# Nanobody mutations against a Clostridium MarR-family regulator

The target is a DNA-binding transcriptional regulator of the MarR family from Clostridium. The site is mostly helical, with charged and polar side chains lying beside a hydrophobic patch.

Target sequence: MREIEQNYGESLYGIFHQVIKLNFHRAHQLLEKIGLHPGQAHLLGVIGHEEGISQNQLAKVLNIKPATVTGMIKKLEKAGFIKRKVDEADQRVMRVYTTEIGKELSLELKSYYNGIKKECFKNFTEDELVIFRRLLMQMKSNLEEITNKNLDNCND

Starting nanobody: EVQLVESGGGLVQPGRSLTLSCAASGFTSPFSTMGWYRQAPGKQRELVAAISYDDTKYADSVKGRFTISRDNAKNSIYLQMNSLRPEDTALYYCARLVVRTLDDPKQYWGQGTQVTVSS

Predicted structure:
């Protein structure tokens, strides 16, 4: 009986999954077009927020391996969006900065994502946004509990 | 053929206002970021303000005094410069970044318009 009634529309979890897929495709259309990896876009945003961040601190902020960060930095540096400078006090420390066109690319990416957010929440009332935020936070917490239980096994 | 054409430069007294305009033509890229740069004699060119859709970025030295805006119908950007100071004296350039691929970023430049603040 309940399976028959749900044939009139997508289940709640099915709709949630479709929203995730649509948001992913929309959010990554520009990145795919210009060949920018999502991790590189995030890295550029972090550098733009904290100019002169060290490569080691950048790896920690992004929660990825230092070698992976180095690879991303090299690609963005070759393209002219960032530059590296050895720290004056400790020559083993590499500081990372956006270039002027790196600042423009970062602004373009920020504006692209802000446009998606505006369209995504178009026609929501303020009260609906408050409730939706609370519900999403509960889902996030539930999923974190499940993930943390699985991470209690080292090496998994 | 892509073009960026600035106008509105001139000589003004300190504390006065001036509006720069830049008309863009021939661009087909959806990459929308445009900006104003300036170069004073003997100094490096610096970003003054940039706009992408509704988002803006300003150099610290001009925050609160300068406002960048866009008119999509005219394919133009503007720089409203208030409370002008002698240190704002420079050649002002309109610029547009186009990124077709990560390996092929191109910054396009106008010819520049001179702003001189006399004091």
């Amino acid at each position: 009986m309940r399976e028959i009634e749900q044939n009139y529309g997508e289940s709640l979890y099915g709709i949630f999954h479709q929203v995730i897929k649509l948001n992913f495709h929309r959010a990554h259309q520009l990145l795919e077009k210009i060949g920018l990896h999502p991790g590189q876009a995030h890295l550029l945003g972090v550098i733009g927020h904290e100019e002169g961040i060290s490569q080691n601190q950048l790896a920690k902020v992004l929660n990825i391996k230092p070698a992976t960060v180095t690879g991303m930095i090299k690609k963005l540096e070759k393209a002219g969006f960032i530059k590296r400078k050895v720290d004056e006090a400790d020559q083993r420390v590499m500081r990372v900065y956006t270039t002027e066109i790196g600042k423009e690319l970062s602004l373009e990416l920020k504006s692209y994502y802000n446009g998606i957010k505006k369209e995504c929440f178009k026609n929501f009332t303020e009260d609906e946004l408050v409730i939706f935020r609370r519900l999403l936070m509960q889902m996030k917490s539930n999923l974190e509990e499940i993930t943390n239980k699985n991470l209690d096994n080292c090496n998994d | 053929e892509v073009q960026l054409v600035e106008s509105g430069g001139g000589l003004v007294q300190p504390g006065r206002s001036l509006t720069l305009s830049c008309a863009a033509s021939g661009f087909t890229s959806p990459f929308s970021t445009m900006g104003w740069y300036r170069q004073a004699p003997g100094k490096q060119r610096e970003l003054v303000a940039a706009i992408s859709y509704d988002d803006t970025k300003y150099a610290d030295s001009v925050k609160g005094r300068f406002t960048i805006s866009r008119d999509n119908a005219k394919n133009s950007i503007y720089l409203q410069m208030n409370s002008l100071r002698p240190e704002d004296t420079a050649l002002y350039y309109c610029a547009r970044l186009v990124v077709r691929t990560l390996d092929d970023p191109k910054q396009y430049w106008g010819q520049g318009t001179q702003v001189t603040v006399s004091s």

All structures and binding outcomes here are computed, not measured. Each candidate mutates the template, meaning the best nanobody so far, and is compared with it.

## p.Ser32Tyr and p.Asp55Trp

Ser32 in CDR1 hydrogen-bonds to target Glu108, while Asp55 in CDR2 touches target Ser111 and hydrogen-bonds to Asn114. Placed in the template, these mutations shift predicted binding very unfavorably. No reliable pose emerges, perhaps because one or both rings crowd these close polar contacts.

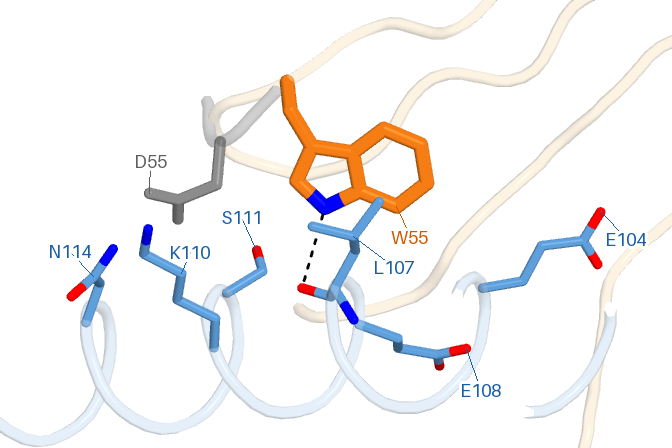
Close-up of p.Asp55Trp, with the old side chain gray, the new one orange and target residues, including Ser111 and Asn114, blue. Only one of the repeated predictions is pictured each time, with dashes for its possible hydrogen bonds; a bond that most other predictions lack is treated as absent in the text.

## p.Lys57Tyr

Lys57 in CDR2 lies against target Lys103. Carrying tyrosine there, the nanobody is predicted to bind more strongly and becomes the template. Tyr57 meets the same lysine, so the gain plausibly comes from keeping the packing while removing repulsion between positive charges.

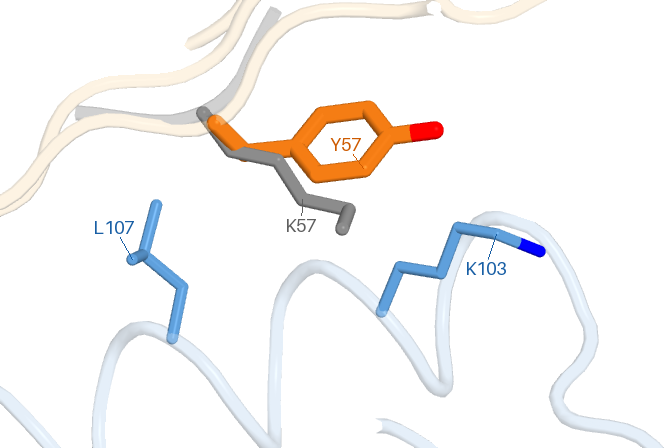
p.Lys57Tyr beside target Lys103 and Leu107.

## p.Ala50Met and p.Gln107Tyr

Ala50 in CDR2 only grazes target Leu107, and Gln107 in CDR3 hydrogen-bonds to target Glu104. If tested, this candidate should come out far behind the template. Its placement is uncertain. Crowding at either position, or loss of the glutamine's bond, could be responsible.

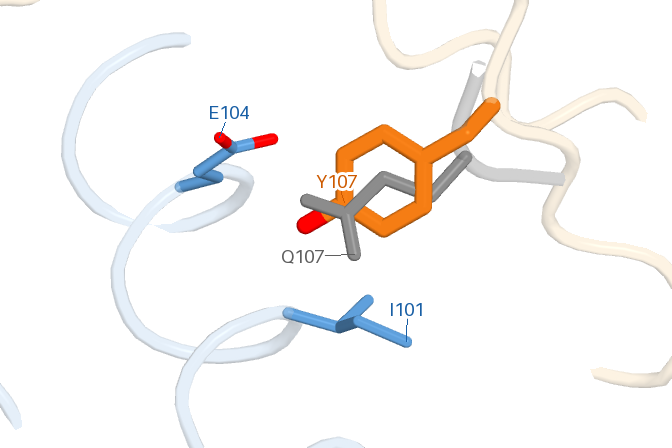
p.Gln107Tyr beside target Ile101 and Glu104.

## p.Ser32Asn and p.Tyr57Phe

Ser32 bonds to target Glu108 through backbone and side chain, and Tyr57 rests on target Lys103. Together, the mutations shift predicted binding favorably, and both are carried forward.

Asn32 keeps only the backbone bond, while Phe57 adds target Leu107. Binder Pro30 and Phe31 pick up target Lys33 and Ile34, respectively, although binder Leu102 loses its backbone bond to Ile34. Broader packing may outweigh the losses, but neither mutation can be credited alone.

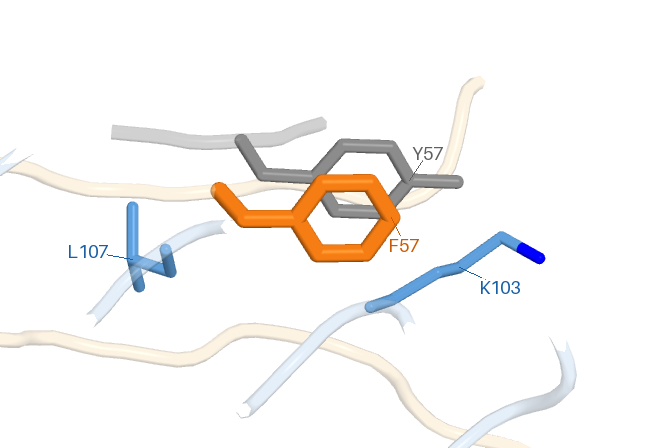
p.Tyr57Phe beside target Lys103 and Leu107.

## p.Thr33Asn and p.Ala50Ser

Thr33 in CDR1 touches target Glu104 and bonds to Glu108 through backbone and side chain. Ala50 skims target Leu107. With both mutations, the nanobody is expected to bind much more weakly than the template.

Asn33 bonds to the backbone of target Glu104, and Ser50 also bonds to that residue. These additions apparently cannot replace the threonine's hold on Glu108.

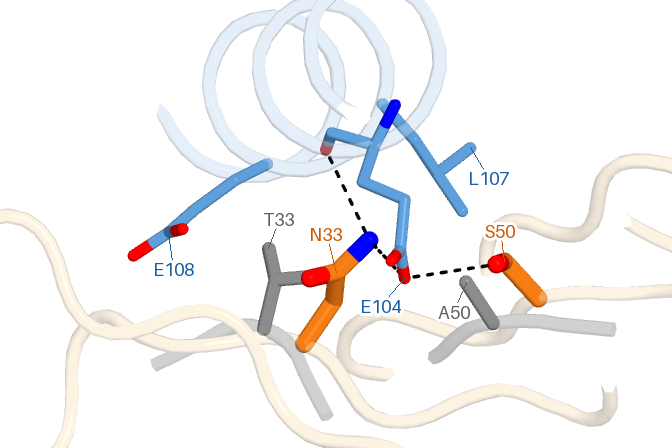
p.Thr33Asn and p.Ala50Ser with target Glu104, Leu107 and Glu108.

## p.Thr33Lys

Here Thr33, which contacts target Glu104 and Glu108, changes alone. The candidate should fall far behind the template. No dependable pose is found, which suggests that a short hydrogen-bonding side chain matters more here than opposite charge.

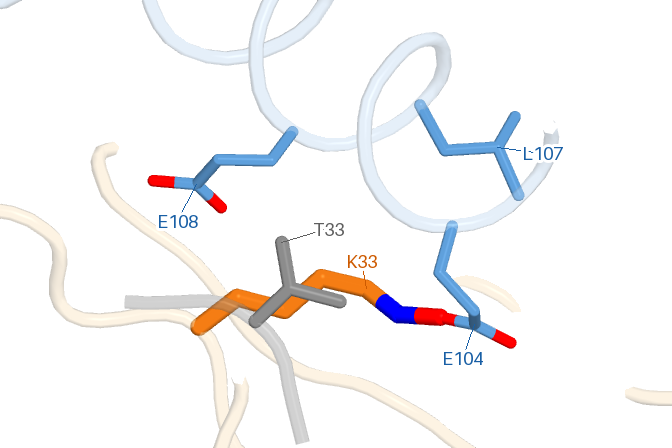
p.Thr33Lys near target Glu104 and Glu108.

## p.Phe31Trp and p.Asp54Glu

Phe31 in CDR1 sits against target Ile34, Leu105 and Glu108, and Asp54 in CDR2 forms a salt bridge with target Lys118. In the template, this pair shifts modelled binding unfavorably. Both larger residues keep the same partners, so the contacts do not explain the decline.

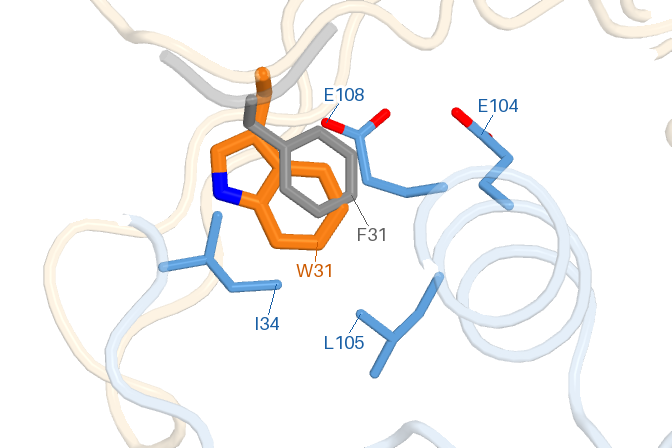
p.Phe31Trp among target Ile34, Leu105 and Glu108.

## p.Leu97Ile and p.Leu102Asn

In CDR3, Leu97 touches target Ile101 and Glu104, while Leu102 nestles among target Leu36, Gln40, Leu76 and Phe81. The candidate is predicted to be a much weaker binder than the template.

Ile97 keeps its partners and adds a backbone bond to Glu104, but Asn102 makes no lasting contact, and binder Asn32 loses its bond to target Glu108. A polar amide probably suits the largely hydrophobic patch poorly.

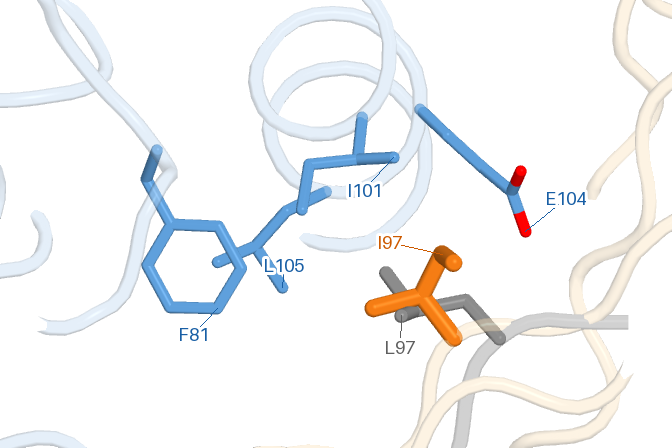
p.Leu97Ile near target Phe81, Ile101 and Glu104.

## p.Asn32Pro

Asn32 hydrogen-bonds to target Glu108 through its backbone. If tested, proline here should trail the template by a wide margin. Pro32 has no stable contact, and neighboring Pro30 and Phe31 lose packing too. Proline lacks a backbone NH and restricts loop shape, which could explain both effects.

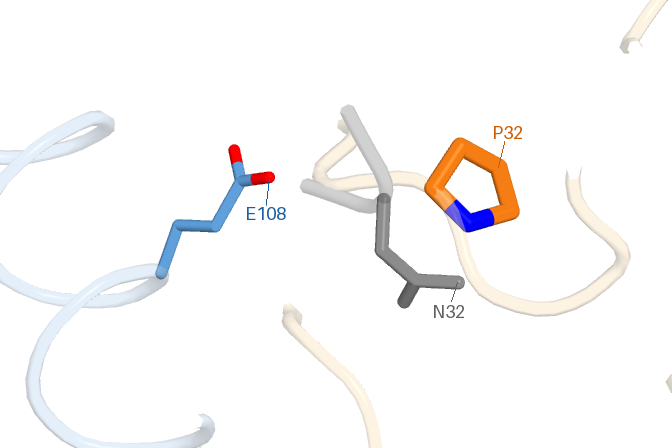
p.Asn32Pro beside target Glu108.

## p.Leu97Ile and p.Gln107Leu

Binder Leu97 and Gln107 both contact target Ile101 and Glu104, with Gln107 hydrogen-bonding to the glutamate. These mutations move the template's predicted binding in an unfavorable direction.

Ile97 adds target Leu105, and the new leucine lies against target Glu100, Ile101 and Glu104. Binder Arg45 also gains a salt bridge to Glu100. Losing a polar partner for Glu104 may cost more than these contacts return, though Ile97 could share the blame.

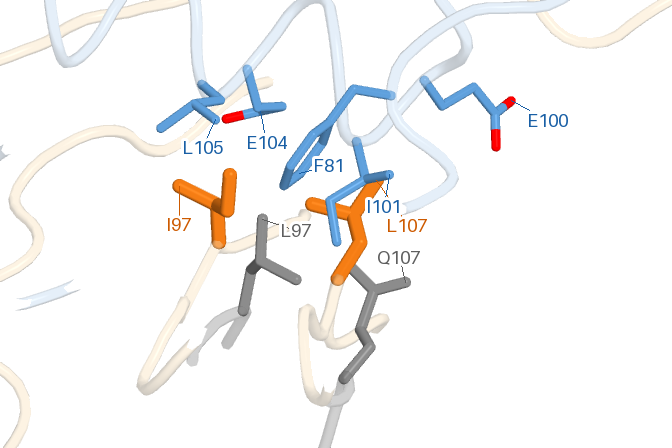
p.Leu97Ile and p.Gln107Leu with target Glu100, Ile101, Glu104 and Leu105.

## p.Ser52Gly and p.Gln107Asp

Ser52 in CDR2 touches target Leu107 and hydrogen-bonds to Glu108 and Ser111. Binder Gln107 touches target Ile101 and bonds to Glu104. Carrying both mutations, the nanobody is expected to bind far more weakly than the template.

The pose is unresolved. Glycine removes a bonding hydroxyl and aspartate may repel Glu104, so either could contribute.

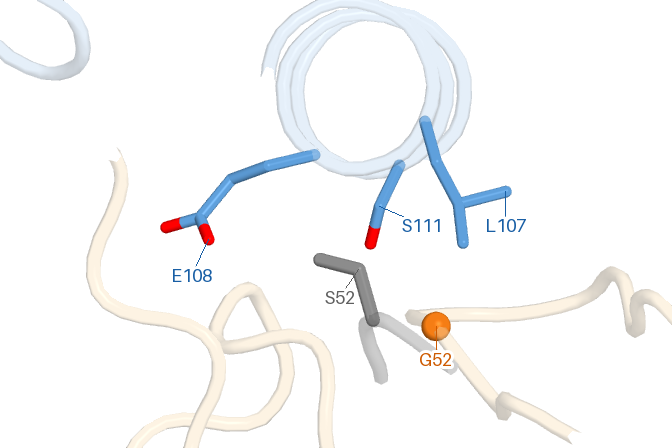
p.Ser52Gly near target Leu107, Glu108 and Ser111.

## p.Tyr53Trp and p.Asp55Thr

Both CDR2 residues lean on target Ser111, and Asp55 also bonds to target Asn114. This candidate should come out behind the template. Thr55 keeps those contacts and adds target Leu107 and Lys110, but Trp53 hardly reaches Ser111. Poorer ring packing or the lost negative charge near Lys110 might account for the drop.

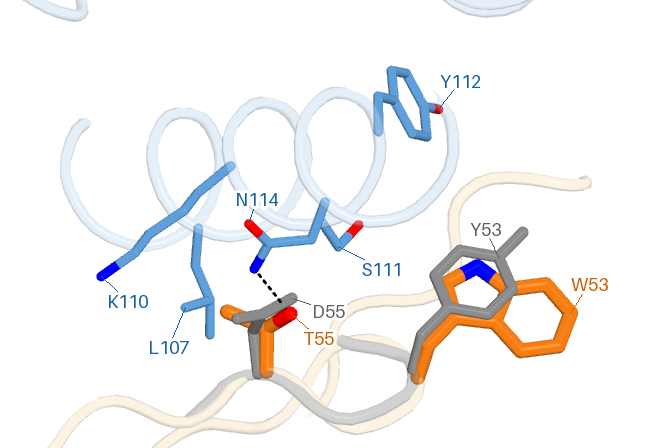
p.Asp55Thr and p.Tyr53Trp with target Lys110, Ser111 and Asn114.

## p.Asp54Arg and p.Phe57Arg

Asp54 pairs with target Lys118, and Phe57 covers target Lys103 and Leu107. Placing both arginines in the template sharply worsens predicted binding. Arg54 puts a positive charge beside Lys118, and Arg57 retains only Lys103. Repulsion from these lysines, together with lost packing, is the likely cause.

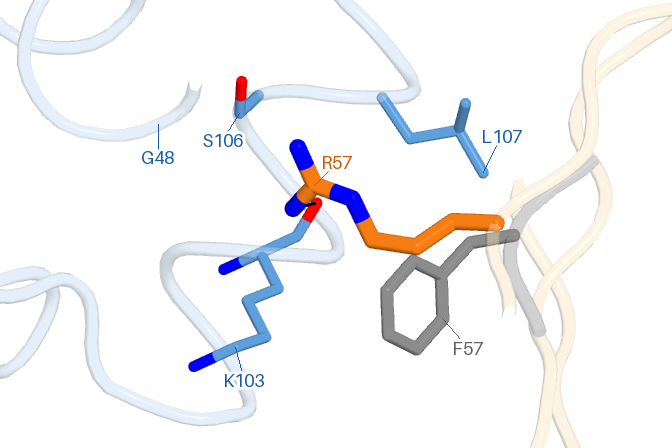
p.Phe57Arg near target Lys103 and Leu107.

## p.Asn32Asp and p.Ser52Asn

Asn32 and Ser52 both bond to target Glu108, and Ser52 also contacts target Leu107 and Ser111. So mutated, the nanobody is predicted to bind much less strongly than the template.

Asp32 keeps the backbone bond, but Asn52 bonds only to the backbone of Leu107, and binder Tyr53 and Asp55 lose their packing against Ser111. A disturbed CDR2 and an extra acid near Glu108 may both hurt.

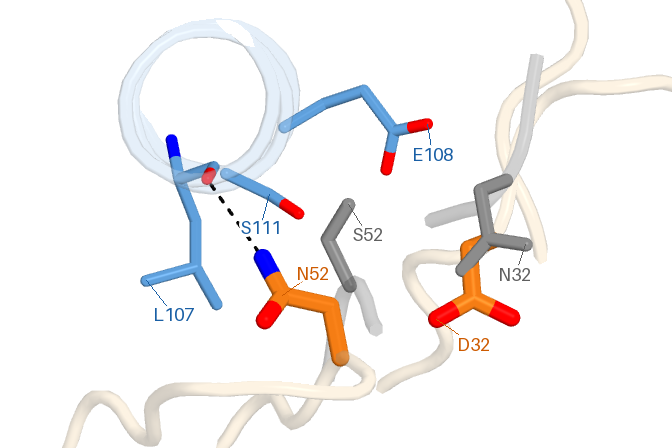
p.Ser52Asn and p.Asn32Asp with target Leu107, Glu108 and Ser111.

## p.Ala50Trp

Ala50 makes only glancing contact with target Leu107. If tested, tryptophan here should land far behind the template. No convincing complex is predicted, suggesting that alanine's light contact does not mean there is room for a large ring.

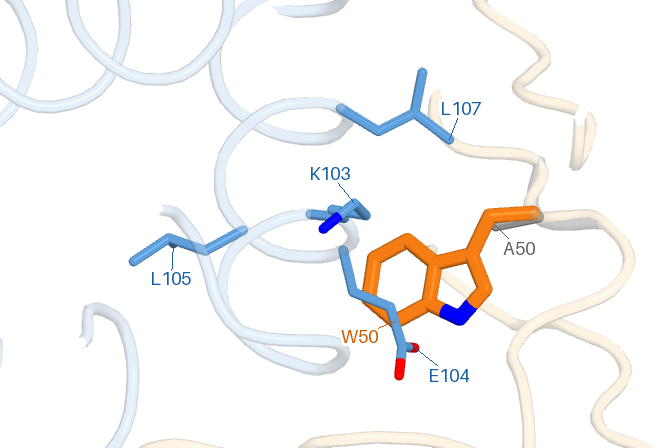
p.Ala50Trp laid onto the template's pose, near target Lys103, Glu104 and Leu107.

## p.Ser52Asp and p.Phe57Trp

Ser52 bonds to target Glu108 and Ser111, while Phe57 rests on target Lys103 and Leu107. In the template, these mutations shift computed binding unfavorably. Asp52 stays in contact but loses both hydrogen bonds and brings like charge close to Glu108. Trp57 loses Leu107. Either change could explain the result.

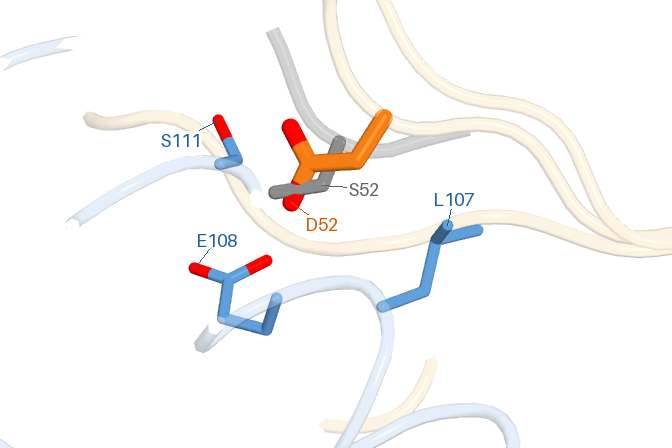
p.Ser52Asp beside target Leu107, Glu108 and Ser111.

## p.Phe57Tyr and p.Val99Met

Phe57 contacts target Lys103 and Leu107, and Val99 in CDR3 contacts target Ile34 and Phe81. Carrying both mutations, the nanobody is predicted to be a stronger binder and becomes the template.

Tyr57 keeps both partners, while Met99 retains Phe81 and trades Ile34 for target Leu105. Binder Leu97 gains Phe81, and Leu102 gains target Ala79. Flexible methionine may help CDR3 settle into the hydrophobic patch, although its effect is not isolated.

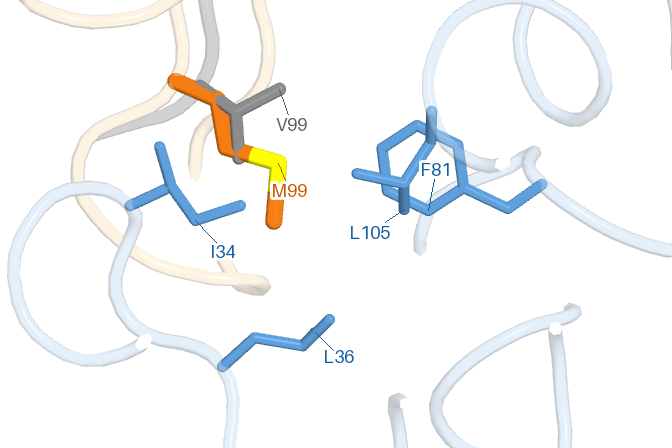
p.Val99Met among target Ile34, Leu36, Phe81 and Leu105.

## What the predictions favor

The best design carries p.Ser32Asn, p.Lys57Tyr and p.Val99Met, and is predicted to bind far better than the starting nanobody.

Final sequence: EVQLVESGGGLVQPGRSLTLSCAASGFTSPFNTMGWYRQAPGKQRELVAAISYDDTYYADSVKGRFTISRDNAKNSIYLQMNSLRPEDTALYYCARLVMRTLDDPKQYWGQGTQVTVSS

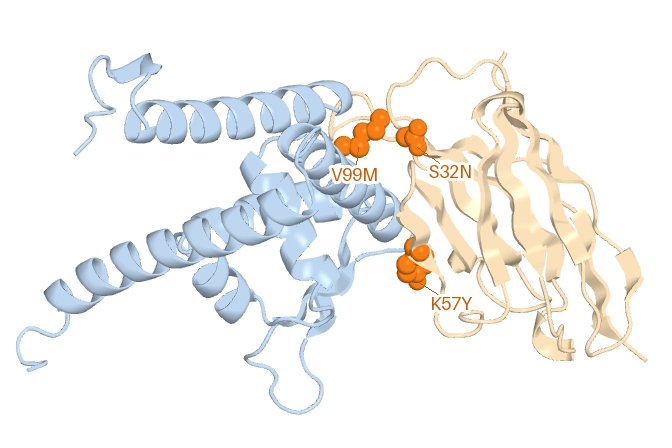
The whole final complex, with the target pale blue, the binder pale orange and side chains that differ from the start as orange spheres.

Around target Glu108, the predictions favor compact hydrogen-bond donors on the binder: Thr33, Ser52 and a free backbone NH at position 32. They also favor keeping binder Tyr37 and Gln107 as polar partners for target Glu104, Asp55 for target Asn114, and Asp54 opposite target Lys118.

For packing, they favor tyrosine or phenylalanine at binder position 57 over target Lys103 and Leu107. Hydrophobic side chains at binder positions 31, 97, 99 and 102 cover the patch around target Phe81 and Leu105.

The clearest things to avoid in the binder are proline at 32, lysine at 33 and tryptophan at 50, each tried alone. Paired mutations also argue, less directly, against positive charge facing the target's lysines, acids facing its glutamates and a polar replacement for Leu102.